The target is a VRR-NUC domain-containing protein from an uncultured Caudovirales phage.

Target sequence: MHQFIHVRVPVGKRLPMTVSEKIFQDQVIKVARMQQWLVFHASPSSPRPGVWRSDGNGFPDLVLVSTSVPSRGVIFCELKTAEGKLSAEQEKYARCLINAGIEYHLWRPRDLDAIAARLGRQAKIQ

Starting nanobody binder, numbered sequentially: QVQLQESGGGLVQPGGSLRLSCAASGSTGIILVMGWYRQAPGKQRELVAAILIIGLTDYADSVKGRFTISRDNAKNTVYLQMNSLKPEDTAVYYCTAYVLSTRTGYWGQGTQVTVSS

A model of the two together, with the target as the first chain:
């Protein structure tokens, strides 16, 4: 009756992640950490026993939480290459988050300047 | 409206273990993140570990492999198992919780952890 959610890396997709995706992901994580965001990485490279599995179920790549500057809030984001597309499951998650009023972004390497601005501390301080 | 109560701090010898607990009470709703920061005298408060409601974690590099964070969502309680403690872990440890409905972080009063011979 209740099926175990089988989450696995899709066959024929980016396995392993491409060099440009990996570089982009590392850049975003580094910026977030430098700006004192908590970074929760949901990719297949971070599975742990008892932790919710995200492979193939469409959950966004990162959850960023700003406890240091609460007005910056919470961001769920998917990281793609310039030509990468959301899967149907990823689009479903994105729609649910947006409908719930939670900030969601599909980010690509061309967005790096906007990402840095959004993750910065400048809110209304400096 | 949201209160955080830490427990489990104390004095321990190097190499020892402690388990911190922190329970959230009041009008919590969904607590998206629970976690621990610490502050040693003369230093800035720093992340120790945090855990998202779905179990994803974020650890400071200095504690990876020695500390394990976990949470019990039914009890709104977060735990920090601290093993292989070093004198450098001596600090006041603060529980934090990010409540989704208020979009606000809450902080506990802190609990002292002292690691010394």
């Amino acid at each position: 009756m209740h099926q175990f959610i089988h989450v696995r890396v899709p066959v024929g997709k980016r396995l392993p992640m491409t060099v440009s995706e990996k570089i982009f992901q590392d850049q975003v994580i580094k910026v977030a950490r430098m700006q004192q965001w908590l970074v929760f990485h949901a990719s297949p490279s971070s599975p742990r026993p008892g932790v919710w599995r995200s492979d193939g179920n469409g959950f966004p790549d990162l959850v960023l939480v700003s406890t240091s500057v609460p007005s910056r809030g919470v961001i769920f984001c998917e990281l793609k290459t310039a030509e990468g597309k959301l899967s149907a499951e990823q689009e479903k998650y994105a729609r649910c988050l947006i409908n719930a009023g939670i900030e969601y972004h599909l980010w690509r390497p061309r967005d790096l300047d906007a990402i840095a601005a959004r993750l910065g501390r400048q809110a209304k301080i400096q | 409206q949201v209160q955080l109560q830490e427990s489990g701090g104390g004095l321990v010898q190097p190499g020892g273990s402690l388990r911190l607990s922190c329970a959230a009470s009041g009008s919590t709703g969904i607590i998206l993140v629970m976690g621990w920061y610490r502050q040693a005298p003369g230093k800035q408060r720093e992340l120790v570990a945090a855990i998202l409601i779905i179990g994803l974690t974020d650890y400071a590099d200095s504690v990876k492999g020695r500390f394990t964070i976990s949470r019990d969502n039914a009890k709104n309680t977060v735990y920090l198992q601290m093993n292989s403690l070093k004198p450098e872990d001596t600090a006041v440890y603060y529980c934090t919780a990010y409540v989704l409905s208020t979009r606000t972080g809450y902080w506990g009063q802190g609990t002292q952890v002292t690691v010394s011979s």

All structures and binding changes here are computed predictions, not experimental observations.

## Mutant 1

The binder changes G to L at position 55 and D to S at position 58, both in CDR2. G55 grazes target V51. D58 forms a salt bridge with target R33, hydrogen-bonds to the V39 backbone and rests against V39 and F40. How does predicted binding change from the parent, the best design so far?

Prediction: It erodes sharply, and no reliable pose emerges. Serine cannot form the salt bridge, a plausible cause, though losing glycine's flexibility may also matter.

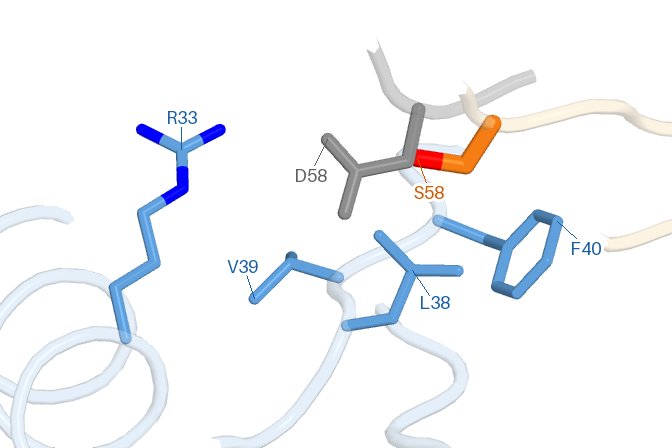
D to S at position 58 near target R33, V39 and F40, with the old side chain gray, the new orange and target residues blue. The close-ups each come from a single predicted structure, whose polar contacts are dashed; the text counts only contacts that most of the models share.

## Mutant 2

The mutations are Y to F at position 59 and R to K at position 103. Y59, in CDR2, has no lasting target contact, while R103, in CDR3, brushes target P70 and G101. What is the expected binding outcome?

Prediction: No meaningful shift, so the parent stays. F59 makes no stable contact and K103 only brushes target P70. Conservative changes at the margins seem tolerated.

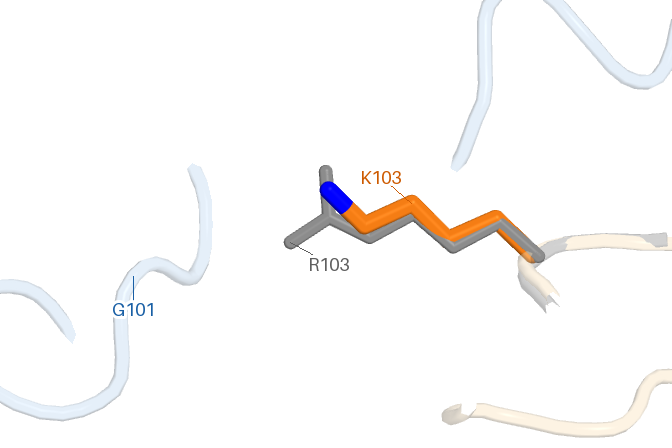
R to K at position 103, with target G101.

## Mutant 3

CDR2 takes L to D at position 56 and D to V at position 58. L56 lies against target F40 and A42, and D58 pairs with target R33. How does modelled affinity compare with the parent's?

Prediction: It falls far short, with no dependable pose. Placing a charge against a nonpolar patch and removing a salt bridge could both contribute.

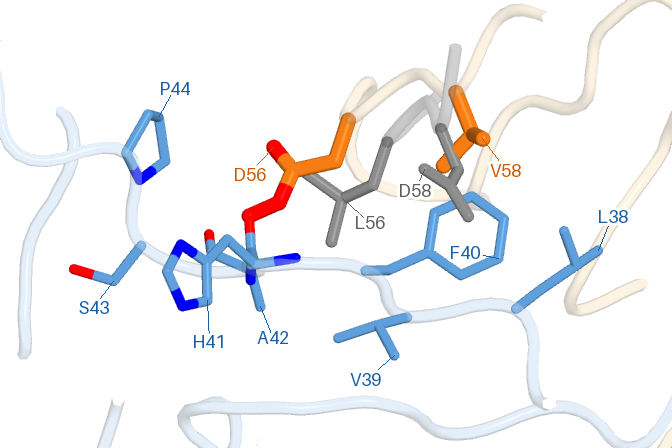
L to D at position 56 and D to V at position 58, near target V39, F40 and A42.

## Mutant 4

This mutant combines T to S at position 28 with L to D at position 52. T28, in CDR1, makes no stable contact; L52, in CDR2, meets target F40 and V63. Does it retain less predicted affinity than the parent?

Prediction: Yes, far less, and its placement is uncertain. The likelier cause is aspartate, which would have to shed water to face these hydrophobic residues.

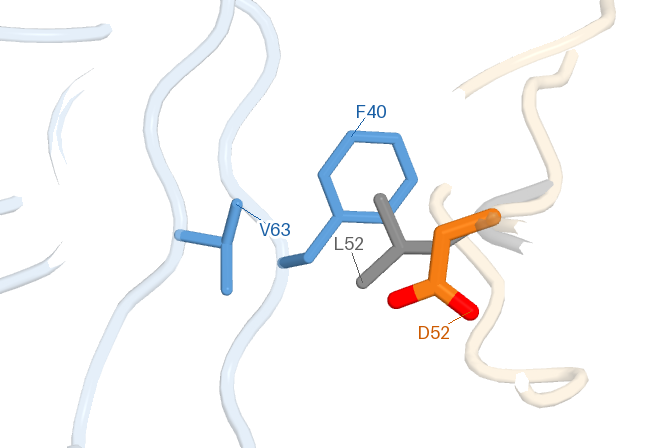
L to D at position 52, overlaid on the parent's pose beside target F40 and V63.

## Mutant 5

Here L to F at position 56 accompanies D to I at position 58. L56 touches target F40 and A42, while D58 engages target R33, V39 and F40. Is the computed effect on affinity enhancing, neutral or detrimental?

Prediction: Strongly detrimental, without a convincing pose. All three mutants lacking D58 fare similarly, suggesting that its polar bonds matter, although each carries a second mutation.

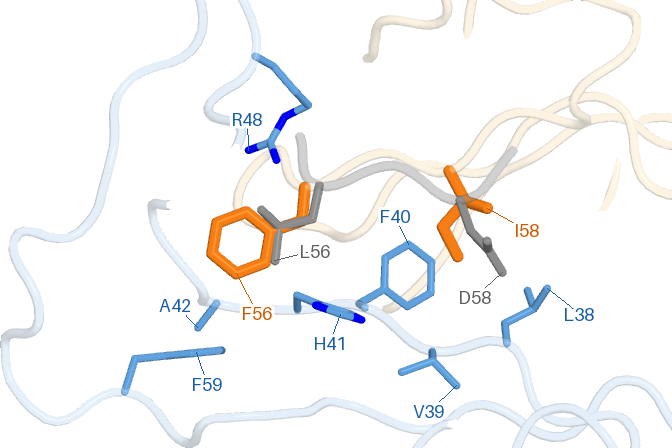
L to F at position 56 and D to I at position 58, near target V39, F40 and A42.

## Mutant 6

The binder gets L to F at position 32 and L to S at position 52. L32, in CDR1, contacts target V74, and L52 contacts target F40 and V63. What happens to modelled binding?

Prediction: It drops steeply, and the binder cannot be placed reliably. Small, polar serine probably leaves the hydrophobic patch poorly covered, but this pair alone cannot separate the two mutations.

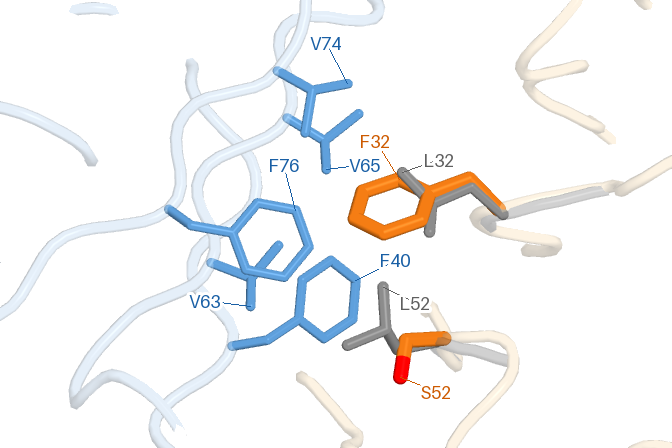
L to F at position 32 and L to S at position 52, overlaid on the parent's pose near target F40, V63 and V74.

## Mutant 7

Next come L to V at position 32 and I to D at position 51. L32 leans on target V74, while I51, in CDR2, only skims target F40. What binding outcome would you predict?

Prediction: A large reduction, with no trustworthy pose. Valine may be too short to reach the target, or aspartate may disturb the packing that supports CDR2.

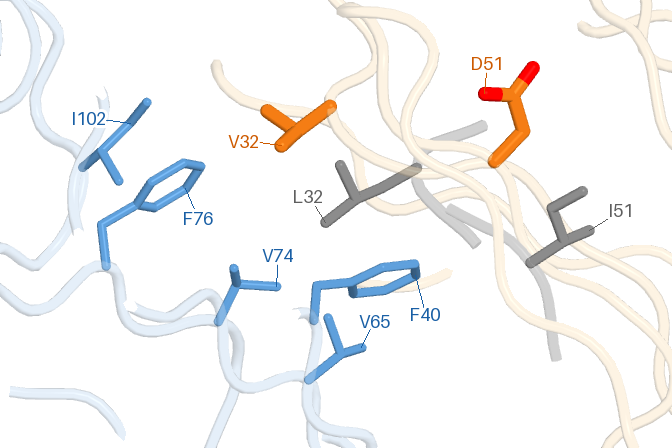
L to V at position 32 and I to D at position 51, with target F40, V65 and V74.

## Mutant 8

CDR3 receives T to L at position 102 and G to S at position 105. Neither original residue touches the target consistently. How does this mutant compare with the parent in expected affinity?

Prediction: It outperforms the parent and replaces it. S105 hydrogen-bonds to the backbone of target T67, while L102 has no lasting contact. The new bond is the likelier explanation, though neither mutation is tested alone.

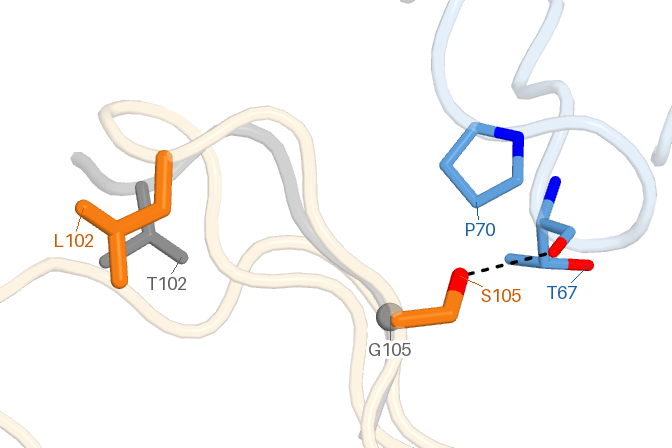
G to S at position 105 and T to L at position 102, with target T67 and P70.

## Mutant 9

CDR1 takes G to S at position 29 and L to F at position 32. G29 makes no stable contact, and L32 meets target V74. Is predicted affinity lower than the parent's?

Prediction: No, it is higher, and both mutations carry forward. S29 has no lasting contact, but F32 spans target V63, V65, V74 and F76. Binder L100 also gains contact with target V74, and binder K64 no longer sits near the like-charged target R33. The aromatic ring probably fills the hydrophobic patch better. Since mutant 6 also has F32, its loss more likely stems from serine at position 52.

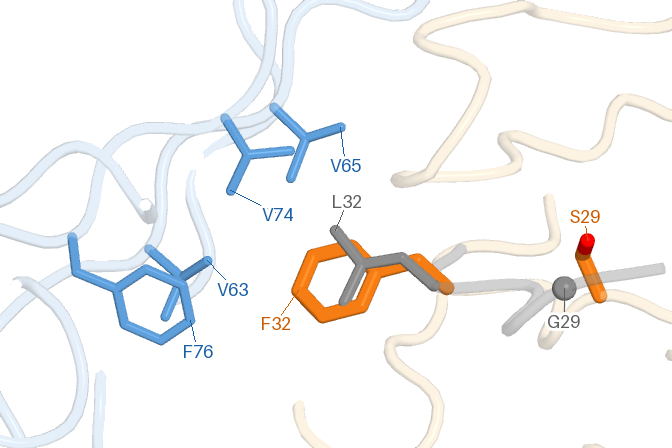
L to F at position 32 and G to S at position 29, with target V63, V65, V74 and F76.

## Mutant 10

The mutations are T to N at position 28 and T to Q at position 104. T28 lacks a consistent contact, and T104, in CDR3, grazes target P70. Would you class the modelled effect on affinity as enhancing, neutral or detrimental?

Prediction: About neutral, and neither is kept. N28 finds no steady partner and Q104 still grazes target P70, so these polar swaps appear peripheral.

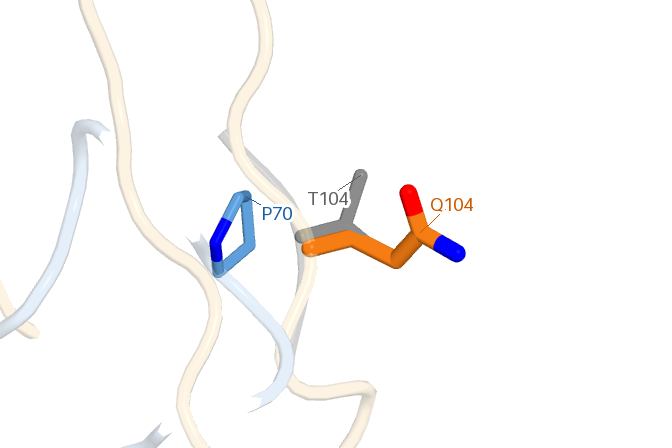
T to Q at position 104, beside target P70.

## Mutant 11

This mutant pairs I to W at position 54 with R to S at position 103. In the parent, I54 in CDR2 rests on target F59, and R103 brushes target P70, S71 and G73. How does computed binding respond?

Prediction: It erodes severely. W54 reaches target W52, F59 and F76, and S103 brushes only P70. The binder shifts, however, and its Y98 loses a hydrogen bond to the target P70 backbone. Bulky tryptophan may force that shift, though losing arginine could contribute. Wider local contact need not improve the whole fit.

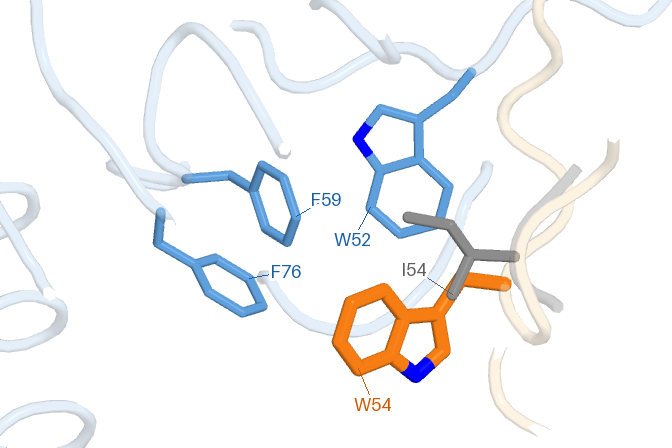
I to W at position 54, with target W52, F59 and F76.

## Mutant 12

Now T to F at position 57 joins S to H at position 105. T57, in CDR2, skims target V39 and F40; S105 bonds to the target T67 backbone and touches P70. What is the expected result for binding?

Prediction: A reduction. F57 only grazes target V39, F40 and S46. H105 keeps the hydrogen bond but leans on target T67 instead of P70. Binder R103 gains contact with target G73, while binder Y98 loses target V74. The larger histidine may unsettle CDR3 packing, but its effect is not isolated.

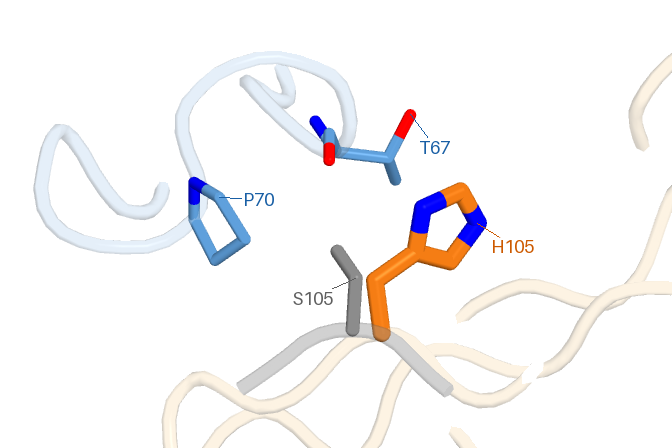
S to H at position 105, beside target T67 and P70.

## Mutant 13

The binder changes L to F at position 56 and Y to V at position 98. L56 contacts target F40, A42 and W52. Y98, in CDR3, covers target V65, T67, P70 and V74 and bonds to the P70 backbone. How does predicted affinity measure up to the parent's?

Prediction: It falls short. F56 trades target W52 for F59, and V98 reaches only target V65. Losing tyrosine's broad ring and hydrogen bond is the likelier cost.

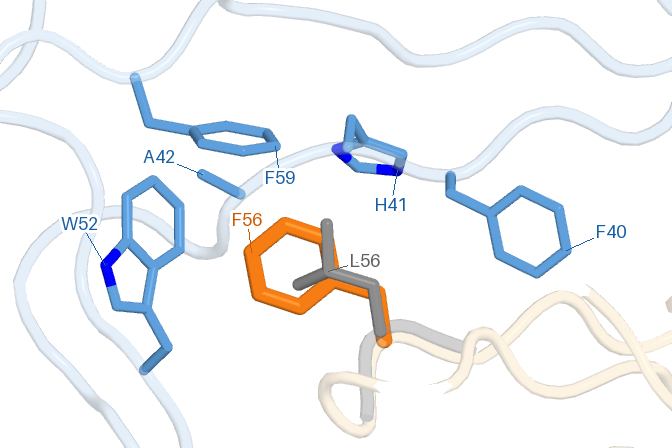
L to F at position 56, with target F40, A42, W52 and F59.

## Mutant 14

Here V to S at position 33 comes with I to L at position 54. V33, in CDR1, sits against target F40 and V65, and I54 against target F59. Does the mutant hold less modelled affinity than the parent?

Prediction: Yes, much less, and no clear pose forms. Leucine preserves hydrophobic character, so suspicion falls mainly on polar serine facing a nonpolar surface.

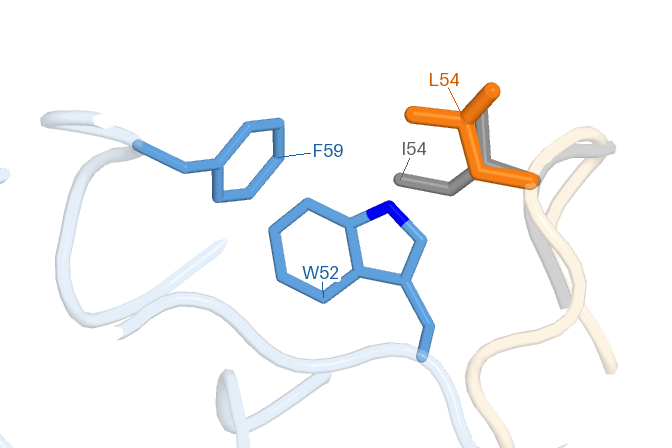
I to L at position 54, overlaid on the parent's pose near target W52 and F59.

## Mutant 15

The mutations are A to I at position 50 and S to D at position 105. A50, in CDR2, nestles against target L38 and F40; S105 bonds to the target T67 backbone and touches P70. Is this enhancing, neutral or detrimental for predicted affinity?

Prediction: Highly detrimental, leaving the pose unresolved. Isoleucine may overcrowd a tight spot, while aspartate adds charge and cannot donate a side-chain hydrogen bond as serine can.

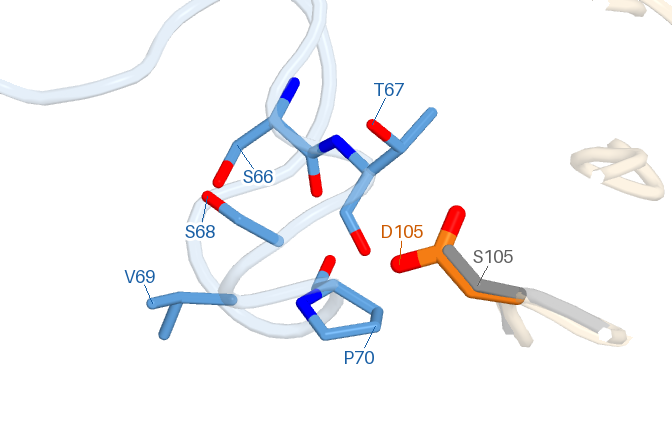
S to D at position 105, overlaid on the parent's pose near target T67 and P70.

## What the target wants

The best design is mutant 9, predicted to bind far better than the start. Its new residues are S29, F32, L102 and S105.

Final sequence: QVQLQESGGGLVQPGGSLRLSCAASGSTSIIFVMGWYRQAPGKQRELVAAILIIGLTDYADSVKGRFTISRDNAKNTVYLQMNSLKPEDTAVYYCTAYVLSLRTSYWGQGTQVTVSS

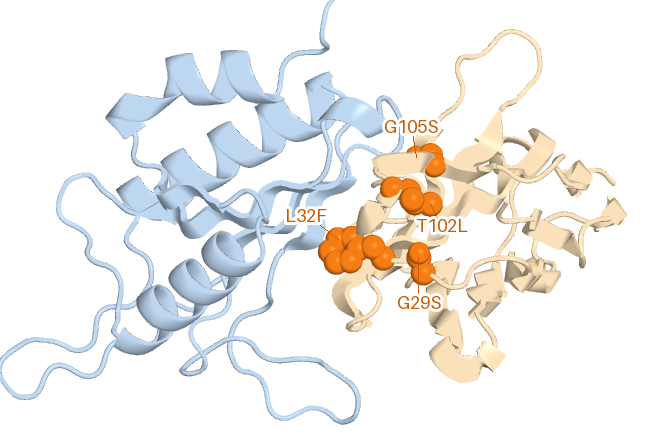
The final complex, with the target pale blue, the binder pale orange and mutated side chains as orange spheres.

The predictions favor hydrophobic cover for the target's strands around L38, F40, V63, V65, V74 and F76. The binder supplies this with aromatic F32, aliphatic V33, L47 and L52, and small A50, while its I54 and L56 cover neighboring target loops.

Polar bonds flank this core. The favored design keeps acidic D58 opposite target R33, Y37 and small S105 bonding to target T67, and Y98 both packing broadly and bonding to the target P70 backbone.

Because mutations come in pairs, individual roles remain inferences. Still, the predictions argue against removing D58, placing polar or charged residues at binder positions 33, 51, 52 or 56, shrinking 32 or 98, and adding bulk at 50, 54 or beyond serine at 105.